The target is HKO74_13010, a nucleoid-associated protein from Pseudomonadota, and the sequence shown may be only one domain of it.

Target sequence: MKGGIGQLMKQAQQMQADMKKAQEEMASISVTGESGAGMVRITMTCQHQVQAVNIDDSLLDDDKEMLEDLITAAFNDAIRKVEKTVQEKFSGMTAGMQLPPGMKLPF

The binder is an antibody Fv, numbered sequentially along each chain rather than by an antibody convention.

Starting design: VH: QVQLLQSGAELVRPGSSVKISCKASGYTFTDYNMHWVKQRPGQGLEWIGQIDPEKGKIHYNGNFRDKATLTADKSSSTAYMHLSSLTSEDSAVYFCARLVKGRRKLDYWGQGTLVTVSA VL: DIQMTQSPASLSVSVGETVTITCRASENLLGYVIWYQQKQGKSPQLLVYAASKLGDGVPSRFSGSGSGTQYSLKINSLQSEDFGSYYCQHAIGPLSTFGAGTKLEIK

In silico complex, binder last:
């Protein structure tokens, strides 16, 4: 019996546990997307839970279409920041990694 | 026909004030915001501020907050800009212009009012 | 505040040439950009609004384009009546800023 097979299974189990822990940590990391010089701000976790939407009062007396465009832009900015944060968090963990069959990355 | 007719040229002394009028016709005055723009001789356009004549809400360029006061009279369909504590830096042509909400454009402009501040 | 950087400051060109004027913003303008023409001694006149829509009666040789933070006004087949000054303006929120302008000299 080769210890290499057993050691490979241990390594795979540890990697899966580390990935699960990193995924859970994403729930506590938040980003803020912005548009219109910060007149619209959207806060979300890196698991995509939206926590807050903030709209400057000056936009409420203005045109609805512009407000909708600013909200859309702020959401897209938040999503880009989540993607960047997730990529940075996991890029160091996956460097030089060999994934066993059936194991998936959390992103 | 939409028309914005501004008051005539002003020759004034330093330290005084002036009130420029902009009389609107050919449209419902309270449906459109009125904007004011400064242009010094040979120079570019500088945004001063805007007024919503229906709600009375006003927004100023911060550089003009202590210089300009915007008002509107619904009954005469006339917007006004009061300029205080005049200096030579205030010598310029001043325009009023109508903003179309939703399209966010200044589609009709007044003819301009020349203010000359001379020592 | 949203800043507008217009270039070039001046151009000297011949009738029949194609001209492009650019306006760069410190933030995403979401297409809320207006272009004006001002002939010497006259009030400004609307050319383009919503980045690319022609104002009423504006010749088709004028066109606007751009997105995000960069926008352009193009004049195809320049005519002698096109000399004068050109300004961009942003129209996001309750405040506004003009670009510094471009003086177009023919010949």

The site on the target combines helical residues (Ser58, Leu59, Glu65, Met66, Asp69, Leu70, Ala73), the strand residue Met39, and loops carrying Gly36, Ala37 and an acidic run of Asp61, Asp62 and Asp63. All structures and binding effects here are computed, and none has been tested by experiment. Each mutant is built from and compared with the reference, the best design so far, which at first is the starting design.

Q: In CDR-L3, light-chain Ala91 grazes the target's Met66, and light-chain Ile92 rests against Leu70. What follows from changing alanine 91 to glycine and isoleucine 92 to arginine?

A: The pair is expected to hurt binding badly, and the reference stays. The mutant has no reliably modelled position on the target. Arginine may be a poor partner for nonpolar Leu70, or glycine may loosen the loop, but the two effects cannot be separated.

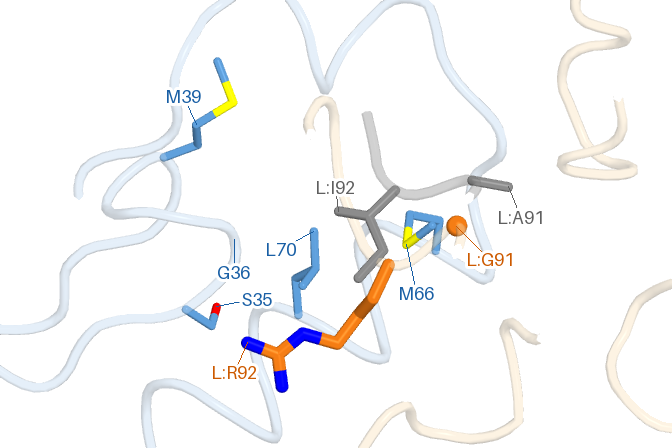
Light-chain isoleucine 92 to arginine and alanine 91 to glycine near the target's Gly36, Met39, Met66 and Leu70, with old side chains gray, new ones orange and target residues blue. Only one of the repeated predictions is pictured each time, with dashes for its possible hydrogen bonds; the description keeps to bonds found in a majority of the models.

Q: Light-chain Tyr32 in CDR-L1 lies against the target's Met66 and hydrogen-bonds to its backbone and to Asp69. Light-chain Gly93 in CDR-L3 just reaches Met39, Leu59 and Met66. What about tyrosine 32 to lysine with glycine 93 to leucine?

A: This mutant is expected to hurt binding and is dropped. The lysine forms a salt bridge with Asp69 but leaves Met66, while the leucine meets Gly36. Other contacts shift, and heavy-chain Lys57 loses its salt bridge to the target's Asp61. The new charge pair may not make up for the missing ring, though either substitution could contribute.

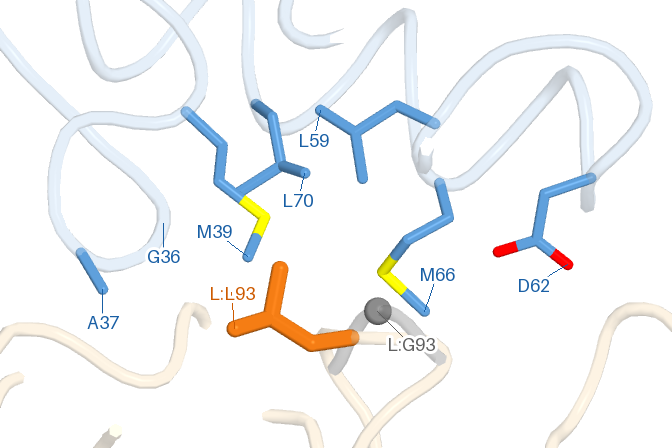
Light-chain glycine 93 to leucine beside the target's Gly36, Ala37, Met39, Leu59 and Met66.

Q: Light-chain Gly55 in CDR-L2 has no lasting contact with the target. What does glycine 55 to alanine do?

A: Predicted binding hardly moves, so glycine stays. The alanine is also out of contact, which probably explains the result. Elsewhere, light-chain Glu27 picks up a contact with the target's Gly36, to no evident benefit.

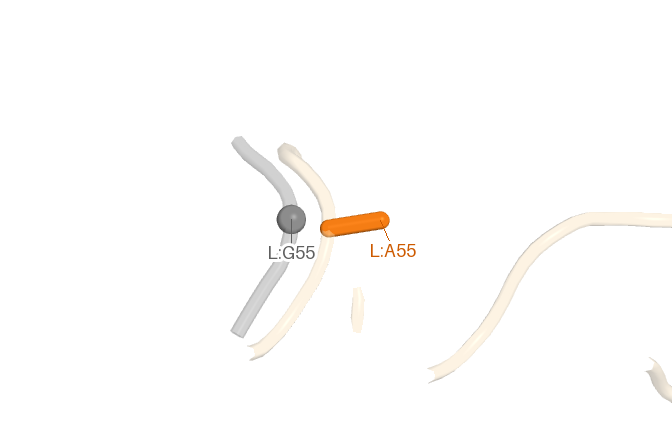
Light-chain glycine 55 to alanine, with no target residue close enough to draw.

Q: Heavy-chain Lys57 in CDR-H2 forms a salt bridge with the target's Asp61. How does lysine 57 to histidine fare?

A: It is expected neither to help nor to hurt, and the reference keeps lysine. Histidine touches Asp61 without bridging to it. The charge pair seems dispensable, perhaps because water competes well for charged groups on a loop.

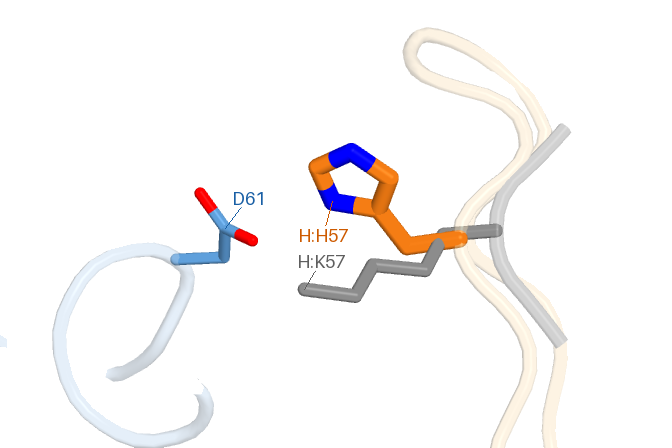
Heavy-chain lysine 57 to histidine next to the target's Asp61.

Q: Heavy-chain Arg104 in CDR-H3 pairs its charge with the target's Asp62 and leans on Met66. What happens with arginine 104 to tyrosine?

A: No real change in binding is expected, and arginine remains. Tyrosine gives up the salt bridge, but lies against Asp63 and Met66 and hydrogen-bonds to the Asp63 backbone. Both side chains offer a broad surface and a polar end, so one set of contacts may substitute for the other.

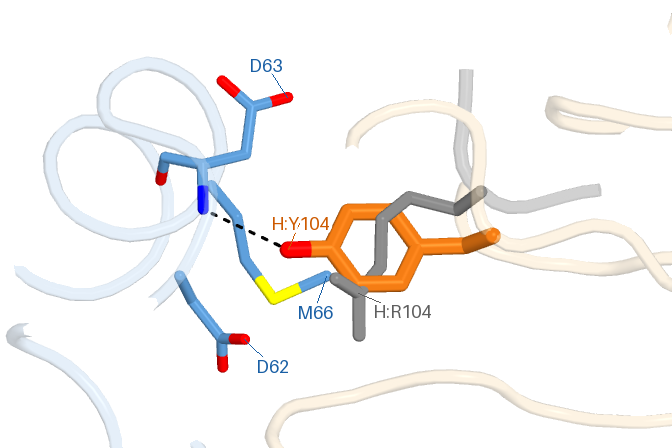
Heavy-chain arginine 104 to tyrosine among the target's Asp62, Asp63 and Met66.

Q: Light-chain Tyr32 covers the target's Met66, with hydrogen bonds to that residue's backbone and to Asp69. What is the effect of tyrosine 32 to leucine?

A: This substitution alone is expected to hurt severely, and it is discarded. The modelled complex is too uncertain to read contacts from. Leucine is nonpolar but has no ring or hydroxyl, whereas the earlier lysine reached Asp69 but not Met66. The position probably needs to serve both.

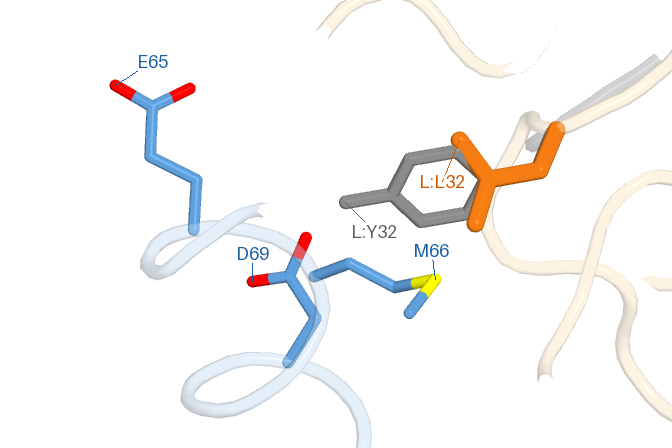
Light-chain tyrosine 32 to leucine near the target's Glu65, Met66 and Asp69.

Q: Light-chain Gly93 only skims the target's Met39, Leu59 and Met66. What does glycine 93 to leucine do on its own?

A: The prediction is essentially level with the reference, which stands. Leucine skims the same residues, so there seems to be room for it but little to grip. This points to the lysine at light-chain position 32 as the likelier cause of the earlier double mutant's decline.

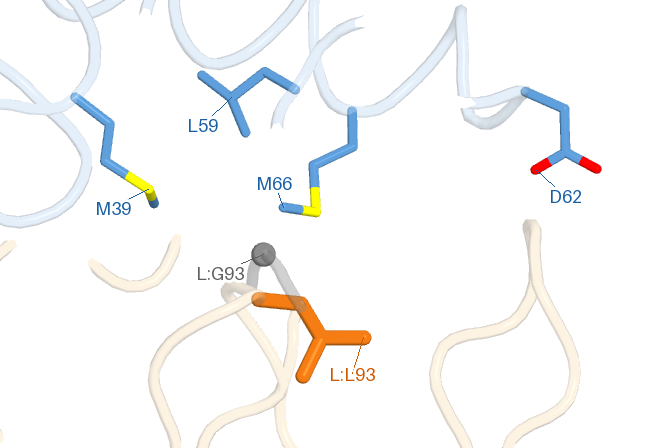
Light-chain glycine 93 to leucine near the target's Met39, Leu59, Asp62 and Met66.

Q: Heavy-chain Asn33 in CDR-H1 makes no steady contact with the target. What comes of asparagine 33 to threonine?

A: Binding is expected to stay much the same, and the substitution is not kept. One small polar side chain replaces another, and threonine does not engage the target either.

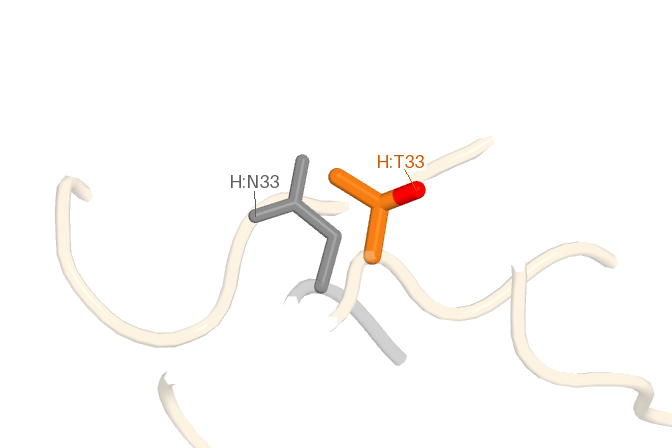
Heavy-chain asparagine 33 to threonine, with no target residue within drawing range.

Q: Light-chain Pro94 in CDR-L3 sits against the target's Met39 and Ser58. What about proline 94 to phenylalanine?

A: The expected effect is neutral, so proline stays. Phenylalanine keeps both contacts and extends to Asp56. A nonpolar ring probably gains little from meeting a carboxylate.

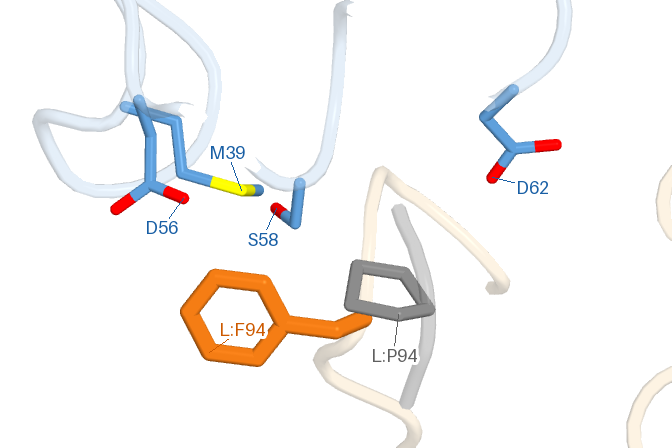
Light-chain proline 94 to phenylalanine beside the target's Met39, Asp56, Ser58 and Asp62.

Q: At the same spot against the target's Met39 and Ser58, what does light-chain proline 94 to valine do?

A: Predicted binding is again about equal, and the reference is unchanged. Valine touches Ser58 but loses Met39. Since neither widening nor narrowing the contact matters much, this position seems to tolerate varied nonpolar shapes.

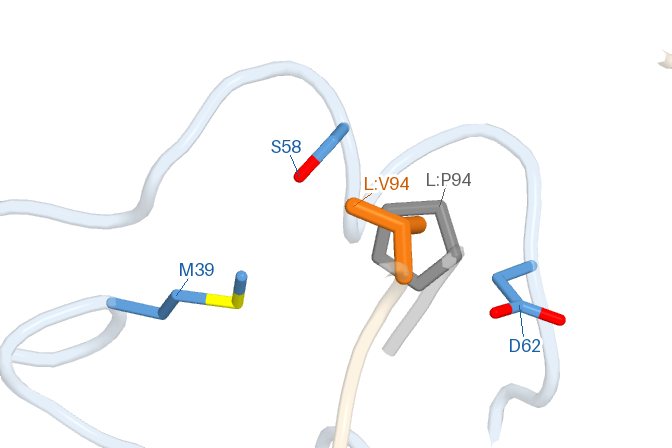
Light-chain proline 94 to valine near the target's Met39, Ser58 and Asp62.

Q: Heavy-chain Gly102 in CDR-H3 hydrogen-bonds through its backbone to the target's Asp63, and light-chain Gly93 brushes Met39, Leu59 and Met66. How do glycine 102 to alanine and glycine 93 to valine fare together?

A: They are expected to make little difference and are not adopted. Alanine loses the hydrogen bond and only brushes Asp63, while valine settles against Gly36 and Met39. Heavy-chain Arg103 gains a salt bridge to the target's Glu65, and light-chain Pro94 reaches Leu59. These changes may cancel, or each may be minor.

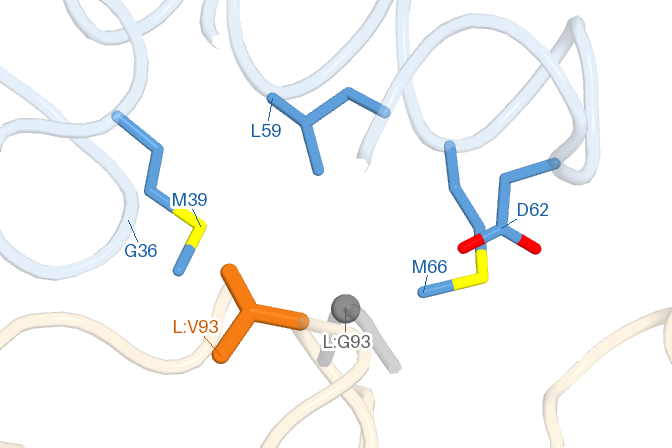
Light-chain glycine 93 to valine among the target's Gly36, Met39, Leu59, Asp62 and Met66.

Q: With the same glycines, one bonded to the target's Asp63 and the other close to Met39, Leu59 and Met66, what about heavy-chain glycine 102 to leucine and light-chain glycine 93 to aspartate?

A: This combination is expected to hurt and is set aside. No dependable binding arrangement emerges. Leucine could crowd CDR-H3, or aspartate could be repelled by the acidic target loop, but neither is tested alone.

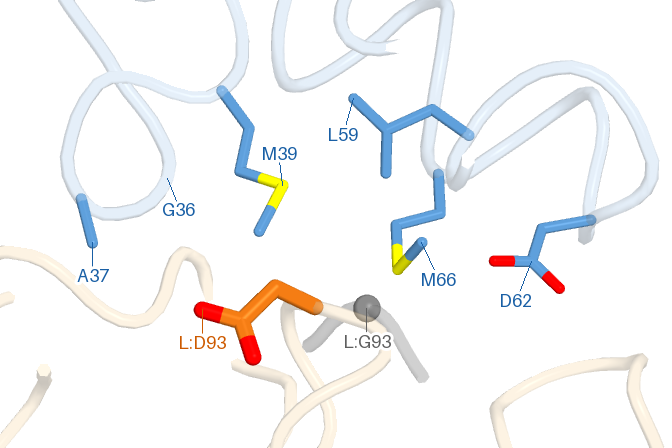
Light-chain glycine 93 to aspartate near the target's Gly36, Met39, Leu59, Asp62 and Met66.

Q: The backbone of heavy-chain Gly102 bonds to the target's Asp63. What follows from glycine 102 to aspartate alone?

A: Expected binding is about unchanged, and glycine is retained. The aspartate makes only glancing contact with Asp63, which may spare it much repulsion. The lost backbone hydrogen bond appears not to be essential.

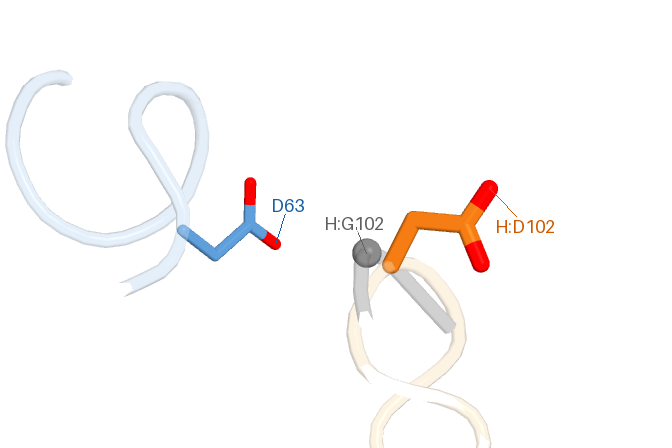
Heavy-chain glycine 102 to aspartate next to the target's Asp63.

Q: Heavy-chain Ile58 in CDR-H2 has no steady target contact, and light-chain Ile92 rests on the target's Leu70. What happens with isoleucine 58 to threonine and isoleucine 92 to leucine?

A: The pair is expected to help, and this mutant becomes the reference. Leucine contacts Met66 as well as Leu70, while threonine stays out of contact. Light-chain Glu27 loses a hydrogen bond to the backbone of the target's Ala37. Leucine branches farther from the backbone than isoleucine and may fit the nonpolar patch better, but the credit belongs to the pair.

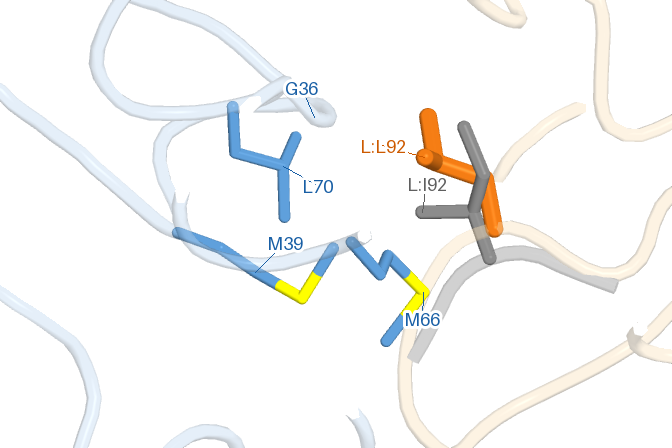
Light-chain isoleucine 92 to leucine beside the target's Gly36, Met39, Met66 and Leu70.

Q: In the new reference, light-chain Tyr32 lies against the target's Met66 and Asp69 and hydrogen-bonds to Asp69. Light-chain Pro94 touches Met39 and Ser58. What about tyrosine 32 to methionine with proline 94 to isoleucine?

A: Binding is expected to be hurt greatly, so neither is kept. The mutant cannot be placed on the target with any certainty. Position 94 has tolerated other nonpolar residues, so suspicion falls on methionine, which, like leucine, lacks the ring and hydroxyl. This mutant does not isolate it, however.

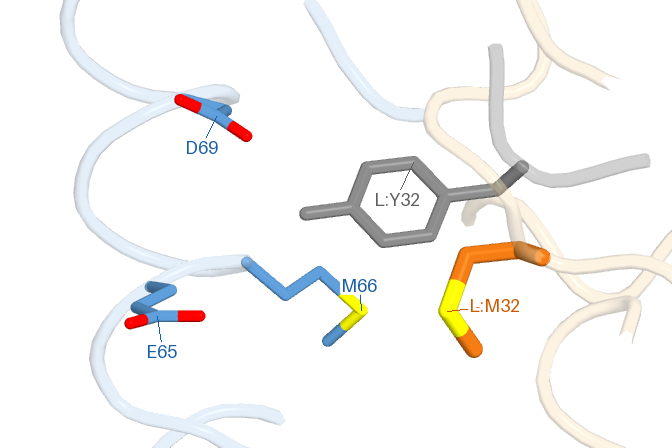
Light-chain tyrosine 32 to methionine near the target's Glu65, Met66 and Asp69.

Q: Light-chain Leu30 in CDR-L1 nestles against the target's Asp69, Leu70 and Ala73. Light-chain Gly93 now grazes Met39, Leu59, Asp62 and Met66. How do leucine 30 to isoleucine and glycine 93 to asparagine fare?

A: They are expected to hurt a great deal, and the reference holds. Isoleucine keeps Asp69 and Leu70 but loses Ala73, and asparagine makes only faint contacts. Light-chain Leu92 slips off Met66, although light-chain Glu27 regains its bond to Ala37. Isoleucine's earlier branch may fit the helix poorly, or asparagine may disturb CDR-L3.

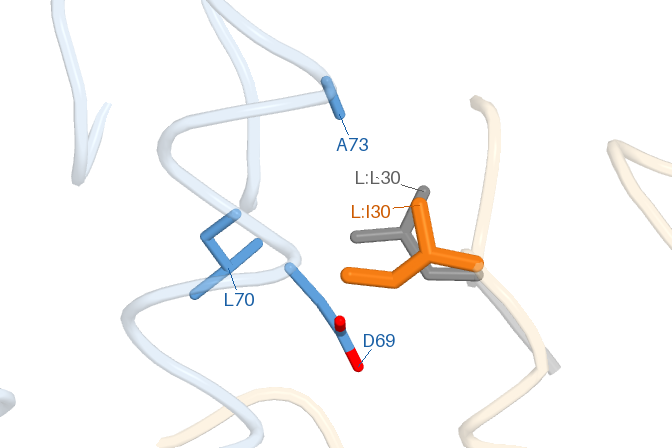
Light-chain leucine 30 to isoleucine against the target's Asp69, Leu70 and Ala73.

Q: Starting from those same contacts, with light-chain Leu30 on the target's helix and light-chain Gly93 near Asp62 and Met66, what about leucine 30 to isoleucine with glycine 93 to aspartate?

A: A large loss of binding is expected here too, and the mutant is dropped. Isoleucine again misses Ala73. The aspartate presses on Met66 and Asp62, bringing like charges together. Light-chain Leu92 loses Leu70, light-chain Pro94 loses Ser58, and heavy-chain Arg104 no longer rests on Asp63. The isoleucine shared by these two mutants is a suspect, but both also put a polar residue at position 93.

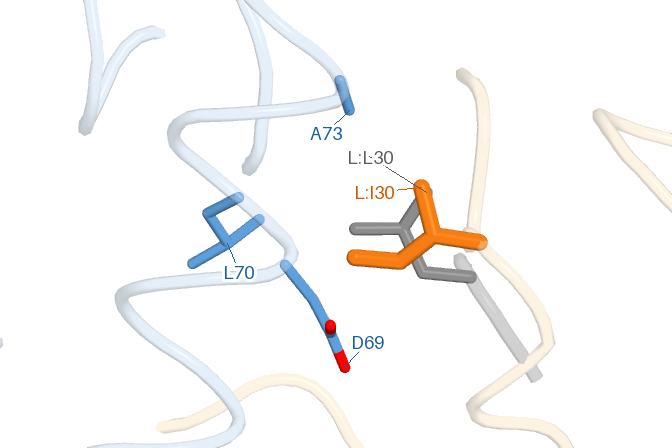
Light-chain leucine 30 to isoleucine, drawn with the target's Asp69, Leu70 and Ala73.

Q: Heavy-chain Leu99 in CDR-H3 has no lasting contact with the target. What does leucine 99 to phenylalanine do?

A: It is expected to help, and the mutant becomes the reference. Phenylalanine has no steady target contact either, so contacts do not explain the gain. The ring might support CDR-H3 from within the antibody, but that is conjecture.

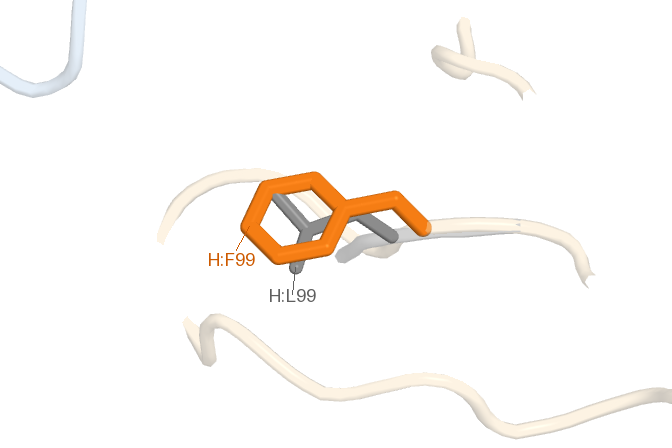
Heavy-chain leucine 99 to phenylalanine, with no target residue near enough to show.

This last reference is the best design overall. It carries heavy-chain isoleucine 58 to threonine, heavy-chain leucine 99 to phenylalanine and light-chain isoleucine 92 to leucine. It is predicted to bind far better than the start, with moderate confidence in the modelled interface.

Final design: VH: QVQLLQSGAELVRPGSSVKISCKASGYTFTDYNMHWVKQRPGQGLEWIGQIDPEKGKTHYNGNFRDKATLTADKSSSTAYMHLSSLTSEDSAVYFCARFVKGRRKLDYWGQGTLVTVSA VL: DIQMTQSPASLSVSVGETVTITCRASENLLGYVIWYQQKQGKSPQLLVYAASKLGDGVPSRFSGSGSGTQYSLKINSLQSEDFGSYYCQHALGPLSTFGAGTKLEIK

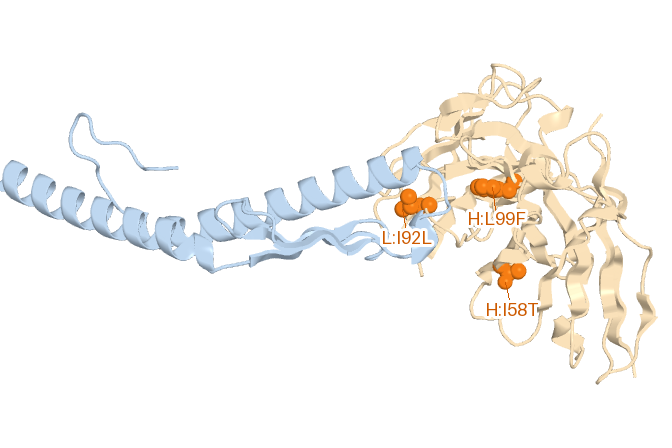
The whole final complex, with the target pale blue, the binder pale orange and the side chains that differ from the start as orange spheres.

The predictions favor a light chain fitted closely to the target's helix at Met66, Asp69, Leu70 and Ala73. The best support is for tyrosine at light-chain position 32, with a ring for Met66 and a hydroxyl for Asp69. Leucines at light-chain positions 30 and 92 supply the nonpolar contact beside it, though neither was varied alone. Light-chain positions 93 and 94 accept several nonpolar side chains without gain.

The heavy chain meets the target's acidic loop, with Lys57 bridging to Asp61 and Arg104 to Asp62 and Asp63 in the final model. Either could be replaced in the starting design without predicted cost, so positive charge looks suitable but optional. Away from direct contact, the predictions favor phenylalanine at heavy-chain position 99, and threonine at 58 as part of its pair.

Above all, they argue against replacing light-chain Tyr32 with a side chain lacking its ring and hydroxyl. On evidence from double mutants only, they also discourage isoleucine at light-chain position 30, glycine at 91 with arginine at 92, aspartate or asparagine at 93, and leucine at heavy-chain position 102.